A proline on a helix of the target, an ABM domain-containing protein, lay at the center of the binding site, where both helices of a 68-residue minibinder met it.

Target sequence: MIYEIALLPIHPTHVDTFTHAFAEVAPLLSRAKGHVSHVLAQGIESPHQFNLIVQWQTLEDHAPGFEASEDHQVFMAHLTPYFSEEPTVYHVQGGAFETHAPTSPGGARLDDNRPTP

Starting design: NMTKEEQIRRVRRFIRPSYRILADLRAELAEARASGDTKEARRVERVIARARAPLAMLERKLRRIIAN

Folding the sequences together gives this model.
Amino acid sequence: MIYEIALLPIHPTHVDTFTHAFAEVAPLLSRAKGHVSHVLAQGIESPHQFNLIVQWQTLEDHAPGFEASEDHQVFMAHLTPYFSEEPTVYHVQGGAFETHAPTSPGGARLDDNRPTP
Amino acid sequence: NMTKEEQIRRVRRFIRPSYRILADLRAELAEARASGDTKEARRVERVIARARAPLAMLERKLRRIIAN
């Protein structure tokens, strides 16, 4: 599984408009061949720095597949004016995120003696 | 699905913020040039150039929708 990591620096005065612009064009990304999932994550330390993380079935589904498409042209045309600098894009290979169940789920034996709220 | 008028409004909604962003960038470029900050001026010129090509594509799309 391939993860595209796109580091998107956004003009500070246009952050809110950027998130709306992304929502409008997100269907173009979601419908791309080989798209599995994505998230647009706002930076906590720098709220005008965004990370677009996209899961692709293969590297070729993103580049050249999506990048050569008319959908990509429209996608980038809506978003590129918001970039305060050239975005950094790279790929990593890995599996899905691992999750760990809580050791004490609600209502378990450990919780039997707790007062309820 | 979307009517011609709705398609026009949607494309214009994306074009309008791009014009505002470009106006802000042109003001930043003028300030950088006036202060002699050549590195900043070149940076802003590149950002403007990156924004203009996709905007031109959206403007062509708008013209095609209006014409049809």

No structure or outcome here was measured; all came from computed predictions of the interface.

In the starting design, that proline, target P81, was contacted by binder S18 and I21 from helix 1 and A51 from helix 2. Each trial was made on the working design, the best so far, and compared with it.

## Trial 1: R43F

Swapping in R43F on helix 2 left a weaker predicted binder. Arginine had donated a hydrogen bond to the backbone of target S84, in a loop that continues into E85 and E86. Phenylalanine cannot make that bond and probably suited the acidic surroundings poorly, although the variant had no reliable pose to inspect.

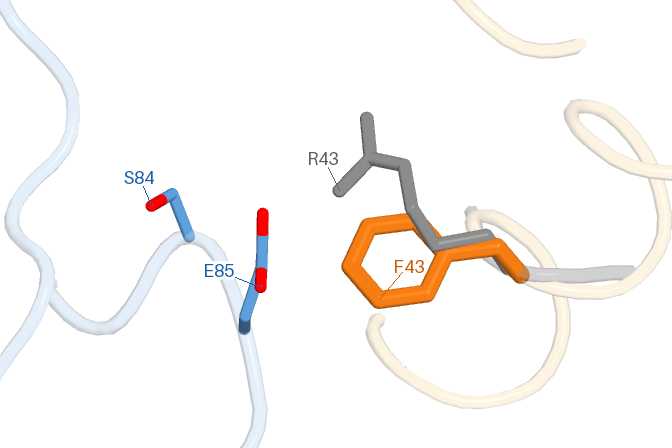
R43F laid onto the earlier design's pose near target S84 and E85, with the old side chain gray, the new one orange and target residues blue. In every panel, a dashed line is a polar contact in that particular model; the description keeps to bonds found in a majority of the models.

## Trial 2: M57E

M57E, on helix 2, disfavored binding in the prediction. Methionine had packed against target Q73, whereas the glutamate variant could not be placed with confidence. A negative charge may have been unwelcome on a target helix that also carries nonpolar V74 and A77 and acidic E70.

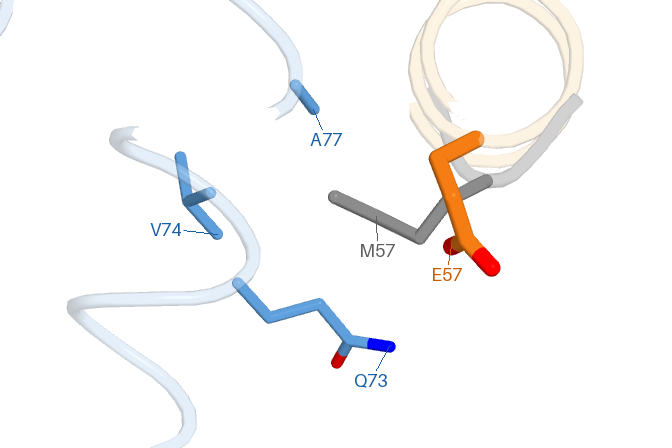
M57E with target Q73, V74 and A77.

## Trial 3: I21K/V47E

The effect of I21K/V47E was to reduce predicted binding. On helix 1, I21 had nestled against target H14, P81 and Y82; on helix 2, V47 had rested on target S84. Both nonpolar side chains became charged, and no dependable pose remained. A charge among the rings around position 21 was plausibly costly, but either substitution could have been responsible.

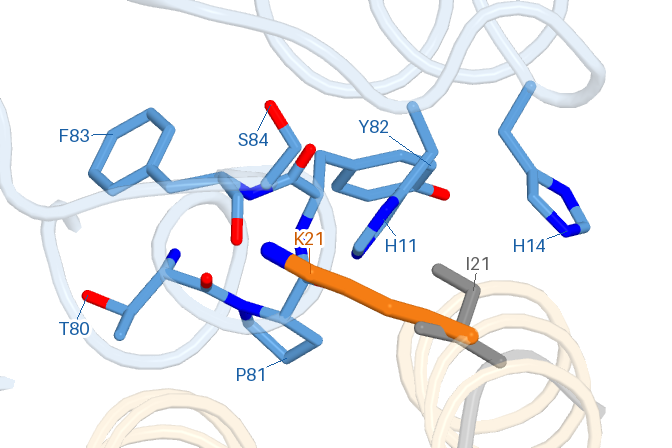
I21K laid onto the earlier design's pose, with target H11, H14 and T80 through S84.

## Trial 4: R13A/P17K

Carrying R13A/P17K on helix 1, the binder was predicted to bind worse than the working design. R13 had formed a salt bridge with target E24, while P17 had only grazed target Y82. Alanine cannot keep that bridge, which offered one explanation, but the pose was uncertain and the trial did not separate the two substitutions.

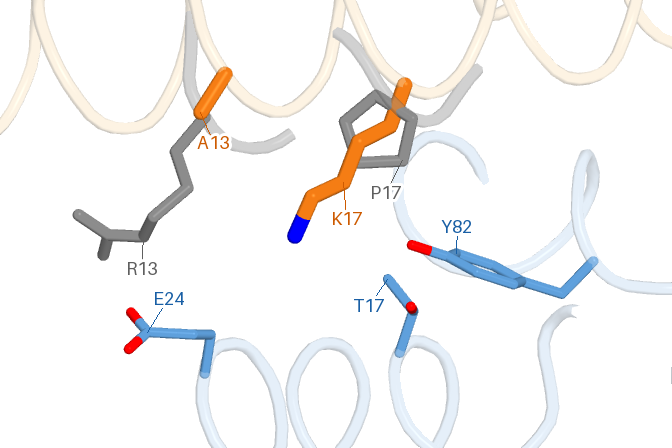
R13A and P17K laid onto the earlier design's pose, with target T17, E24 and Y82.

## Trial 5: D24G

When D24G was modeled, the complex was destabilized. This helix 1 aspartate had hydrogen-bonded to target H14. Glycine removes the bonding group and tends to loosen a helix, and either effect could explain why the binder no longer settled into a clear pose.

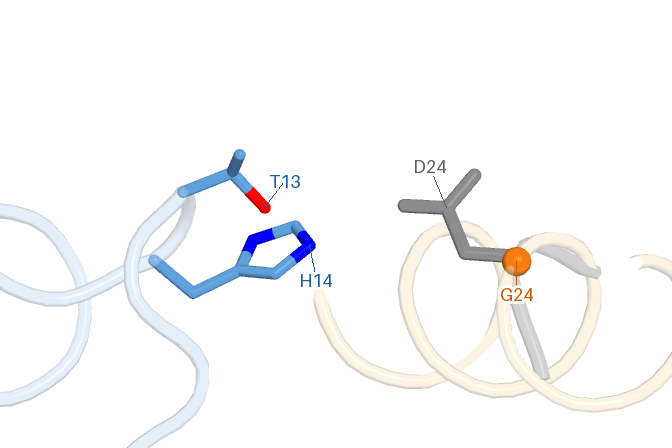
D24G laid onto the earlier design's pose, with target T13 and H14.

## Trial 6: R10Q/M57F

The R10Q/M57F variant was predicted to engage the target more strongly than the working design did. Position 10, on helix 1, made no lasting target contact as either residue. At position 57, methionine had packed only on target Q73, whereas phenylalanine also covered V74 and A77. Nearby, binder K61 gained a salt bridge with target E70 and packed on V74.

A broad nonpolar ring appeared to suit this helix face, though the gain could be assigned only to the pair. Both substitutions entered the working design.

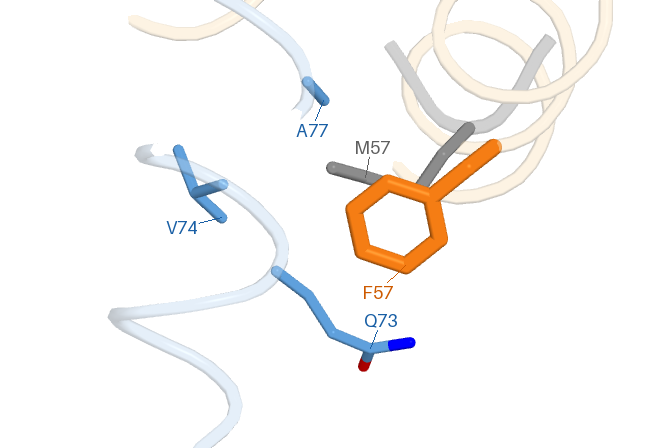
M57F with target Q73, V74 and A77.

## Trial 7: Q10R/F57Y

Introducing Q10R/F57Y left a weaker predicted binder. The restored arginine brushed target L28, and tyrosine kept the contact with target Q73 but not those with V74 and A77. The reduced packing was consistent with the outcome, but this trial alone could not show which substitution caused it.

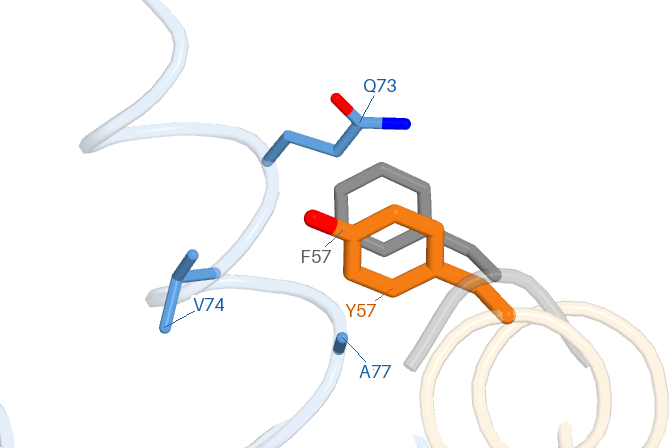
F57Y with target Q73, V74 and A77.

## Trial 8: F57Q

F57Q strongly disfavored binding in the prediction. The ring that had covered target Q73, V74 and A77 gave way to a flexible polar amide, and no reliable pose was found. Together with the glutamate result, this suggested that position 57 needed a substantial hydrophobic surface.

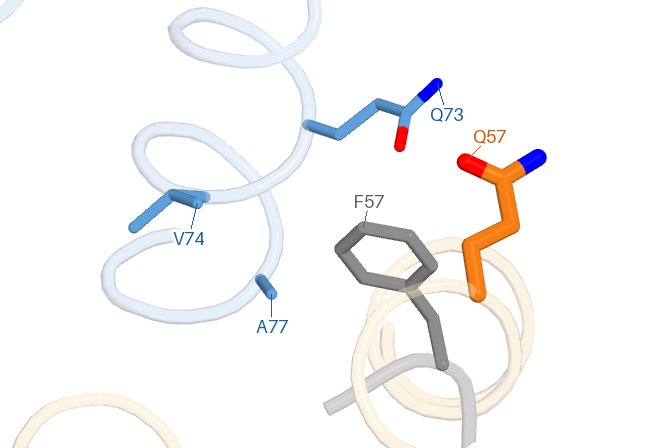
F57Q with target Q73, V74 and A77.

## Trial 9: I21M/V47K

I21M/V47K sharply reduced predicted binding. I21 had packed on target H14, P81 and Y82, while V47 by now only skimmed target H11, F83 and S84. Methionine is nonpolar but more flexible than isoleucine, and lysine adds length and charge. Either might have disturbed the fit, and the variant's placement was too uncertain to tell.

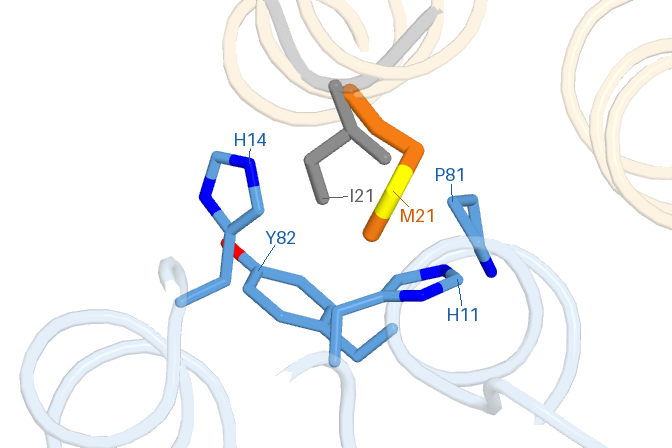
I21M laid onto the earlier design's pose, with target H11, H14, P81 and Y82.

## Trial 10: F57Y

Carrying F57Y alone, the binder was predicted to bind about as well as the working design. Tyrosine retained the packing on target Q73, V74 and A77, and binder R50 gained a contact with target T80. The ring thus seemed to matter more than its hydroxyl group. The comparison also implicated Q10R in the loss in trial 7, at least alongside tyrosine, although the sparse contacts at position 10 did not explain why. F57 was retained.

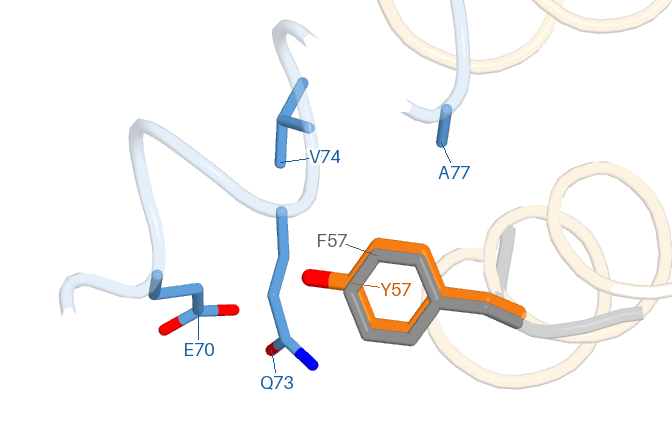
F57Y with target E70, Q73, V74 and A77.

## Trial 11: R13K/R43A

When R13K/R43A was modeled, the complex was destabilized. Lysine kept the positive charge but not the salt bridge with target E24, perhaps because it lacks arginine's reach and forked tip. Alanine gave up the light contact R43 then had with target S84.

Contacts also shifted along helix 1. Binder F14, S18 and D24 lost their respective interactions with target H78, P81 and H14. Instead, F14 packed on target L28, and binder E28 hydrogen-bonded to target T13 and H14. These gains apparently did not compensate, and neither substitution could be singled out.

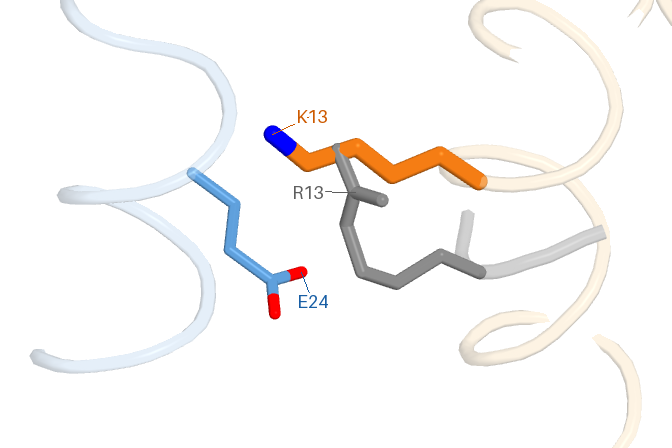
R13K with target E24.

## Trial 12: V47A

The V47A variant was predicted to engage the target far more strongly than the working design did. Valine had lightly touched target H11, F83 and S84, and alanine still grazed H11 and S84. The larger changes involved its helix 2 neighbors: R43 packed on target E85, and R50 packed on target T80 and hydrogen-bonded to the F83 backbone. Binder S18 lost its contact with target P81.

The smaller side chain probably let helix 2 settle against the target loop, and alanine also favors helices more than valine does. This would fit the poorer predictions for the variants with glutamate or lysine here, though both also altered I21. V47A was carried forward.

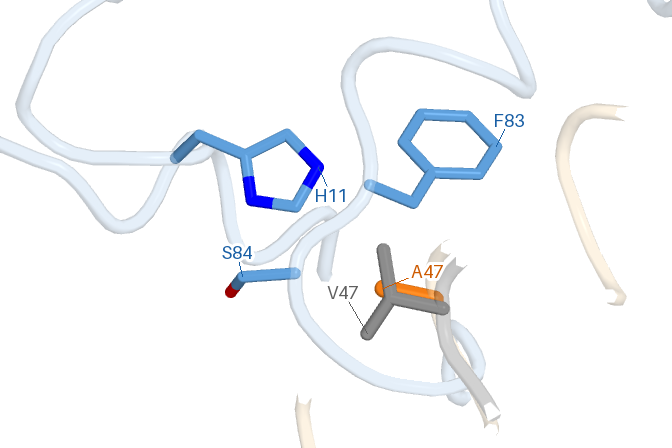
V47A with target H11, F83 and S84.

## Trial 13: D24P

Swapping in D24P left a much weaker predicted binder, with no well-defined pose. Like glycine, proline could not supply the hydrogen bond to target H14. It also lacks a backbone amide hydrogen and may have kinked helix 1 between I21 and L25, both of which contacted the target.

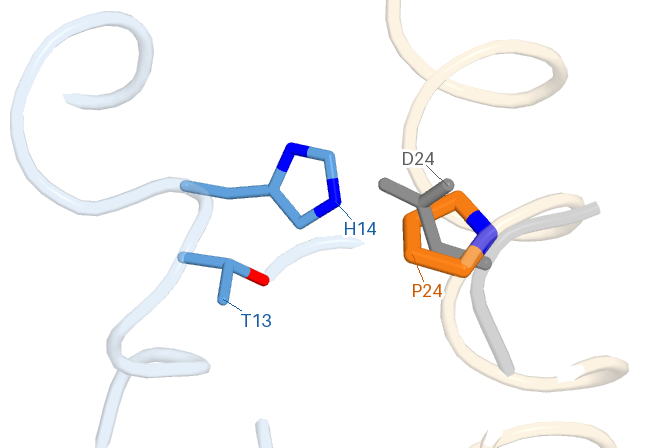
D24P laid onto the earlier design's pose, with target T13 and H14.

## Trial 14: F14V/R46H

F14V/R46H strongly disfavored binding in the prediction. On helix 1, F14 had packed on target V25, V74 and H78, with a backbone hydrogen bond to H78; valine kept only the H78 packing. On helix 2, histidine lost the faint contact of R46 with target E85. The salt bridge from binder K61 to target E70 also disappeared. Valine was probably too short to span the nonpolar patch, but its share of the loss was not isolated.

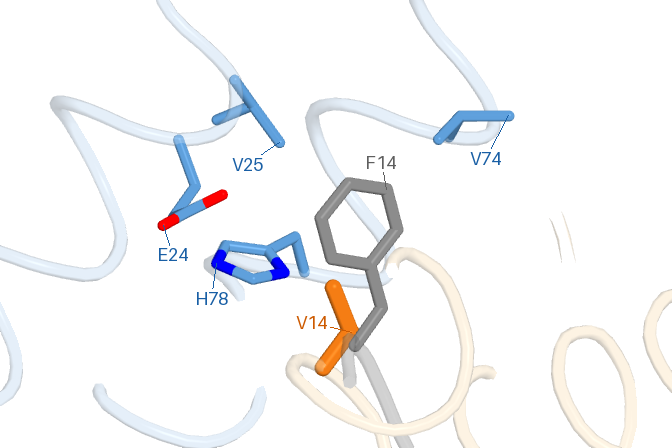
F14V with target E24, V25, V74 and H78.

## Trial 15: R50G

The effect of R50G was to reduce predicted binding. This helix 2 arginine had packed on target T80 and E85, hydrogen-bonded to the F83 backbone and formed a salt bridge with E86. Glycine kept only a marginal contact with T80, and binder R43 lost its packing on E85. A long, positive side chain appeared well matched to this acidic loop, and glycine may also have loosened the helix.

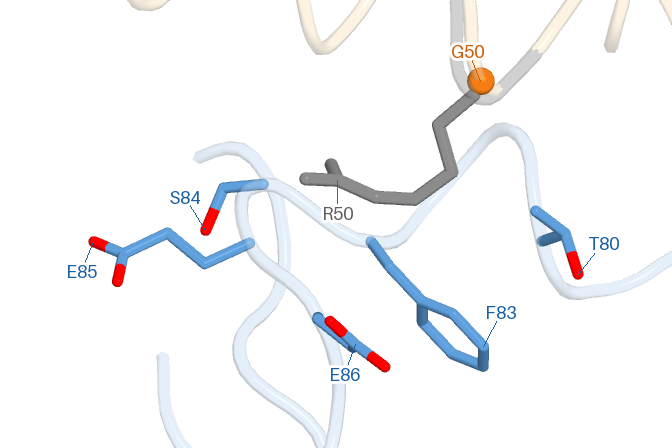
R50G with target T80, F83, S84, E85 and E86.

## Trial 16: P17K

Carrying P17K, the binder was predicted to bind far better than the working design. Proline had packed on target Y82; lysine kept that contact and extended to H78. Farther along helix 1, binder E28 gained a hydrogen bond to target T13. Lysine's hydrocarbon stem can lie against aromatic rings, and removing a proline may have made the helix more regular.

The result pointed to R13A as the likelier liability in trial 4, although the background design had since changed. P17K joined the working design.

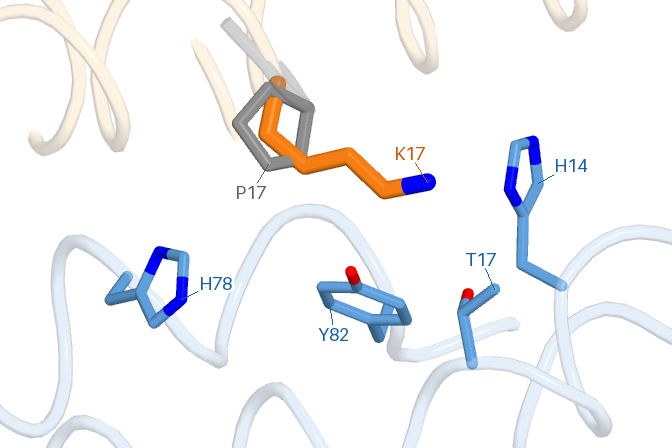
P17K with target H14, T17, H78 and Y82.

## Trial 17: L25I

When L25I was modeled, the stability of the complex was essentially unaffected. Both isomers packed on target H11 from helix 1, suggesting that this contact was insensitive to where the side chain branched. Binder R46 lost a salt bridge with target E85 at no evident cost. L25 was retained.

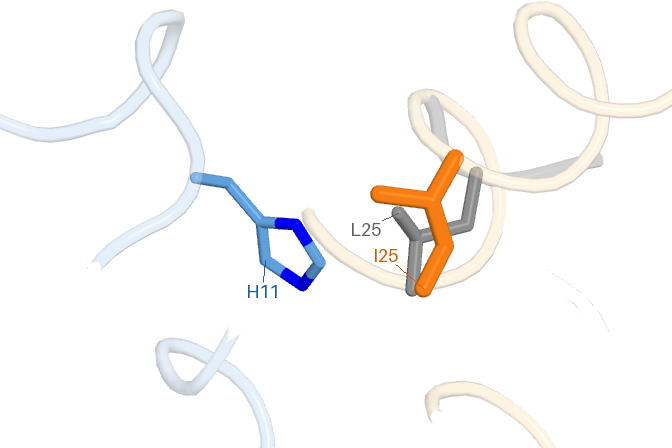
L25I with target H11.

## Trial 18: L58R

The L58R variant was predicted to engage the target far less strongly than the working design did. Leucine, beside F57 on helix 2, had packed on target A77. A long, charged side chain was probably difficult to accommodate against that small nonpolar residue, though no trustworthy pose was available to confirm this.

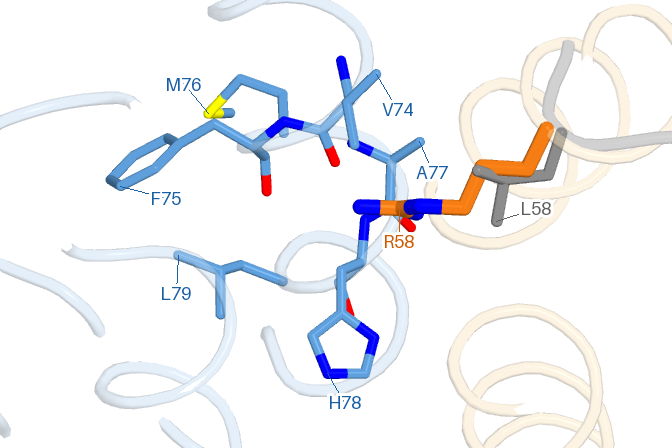
L58R laid onto the earlier design's pose, with target V74 through L79.

## Final design and site preferences

The best design overall carried R10Q/P17K/V47A/M57F. Its interface was modeled with confidence, and its predicted binding was far better than that of the starting design.

Final design: NMTKEEQIRQVRRFIRKSYRILADLRAELAEARASGDTKEARRVERAIARARAPLAFLERKLRRIIAN

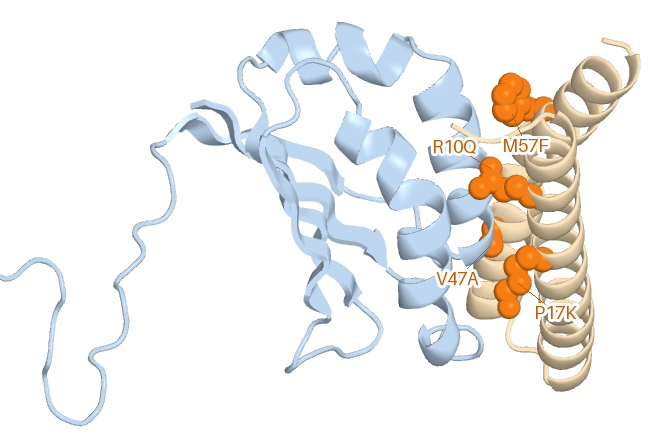
The whole final complex, with the target pale blue, the binder pale orange and side chains that differ from the start as orange spheres.

The predictions favored nonpolar coverage of the target helix running from Q73 to Y82. This meant an aromatic ring at binder position 57, either phenylalanine or tyrosine, over target Q73, V74 and A77, and leucine at 58 against A77. Binder F14 spanned target V25, V74 and H78, and I21 sat against H14, P81 and Y82, although these two were changed only in pairs. Lysine was preferred to proline at 17, beside target H78 and Y82, and a small alanine to valine at 47, facing the S84 loop. Leucine and isoleucine served equally at 25.

Around this core, the favored design met the target's acidic residues with positive side chains: R13 at E24, R43, R46 and R50 along the loop containing E85 and E86, and K61 and R64 at E70. Binder D24 and E28 hydrogen-bonded to target H14 and T13, respectively. Single substitutions supported keeping R43, R50 and D24, whereas the evidence for R13, and for glutamine at 10, came from paired changes.

The predictions argued against glutamate or glutamine at 57, a positive charge at 58, a nonpolar ring at 43, glycine at 24 or 50, and proline at 17 or 24 within helix 1.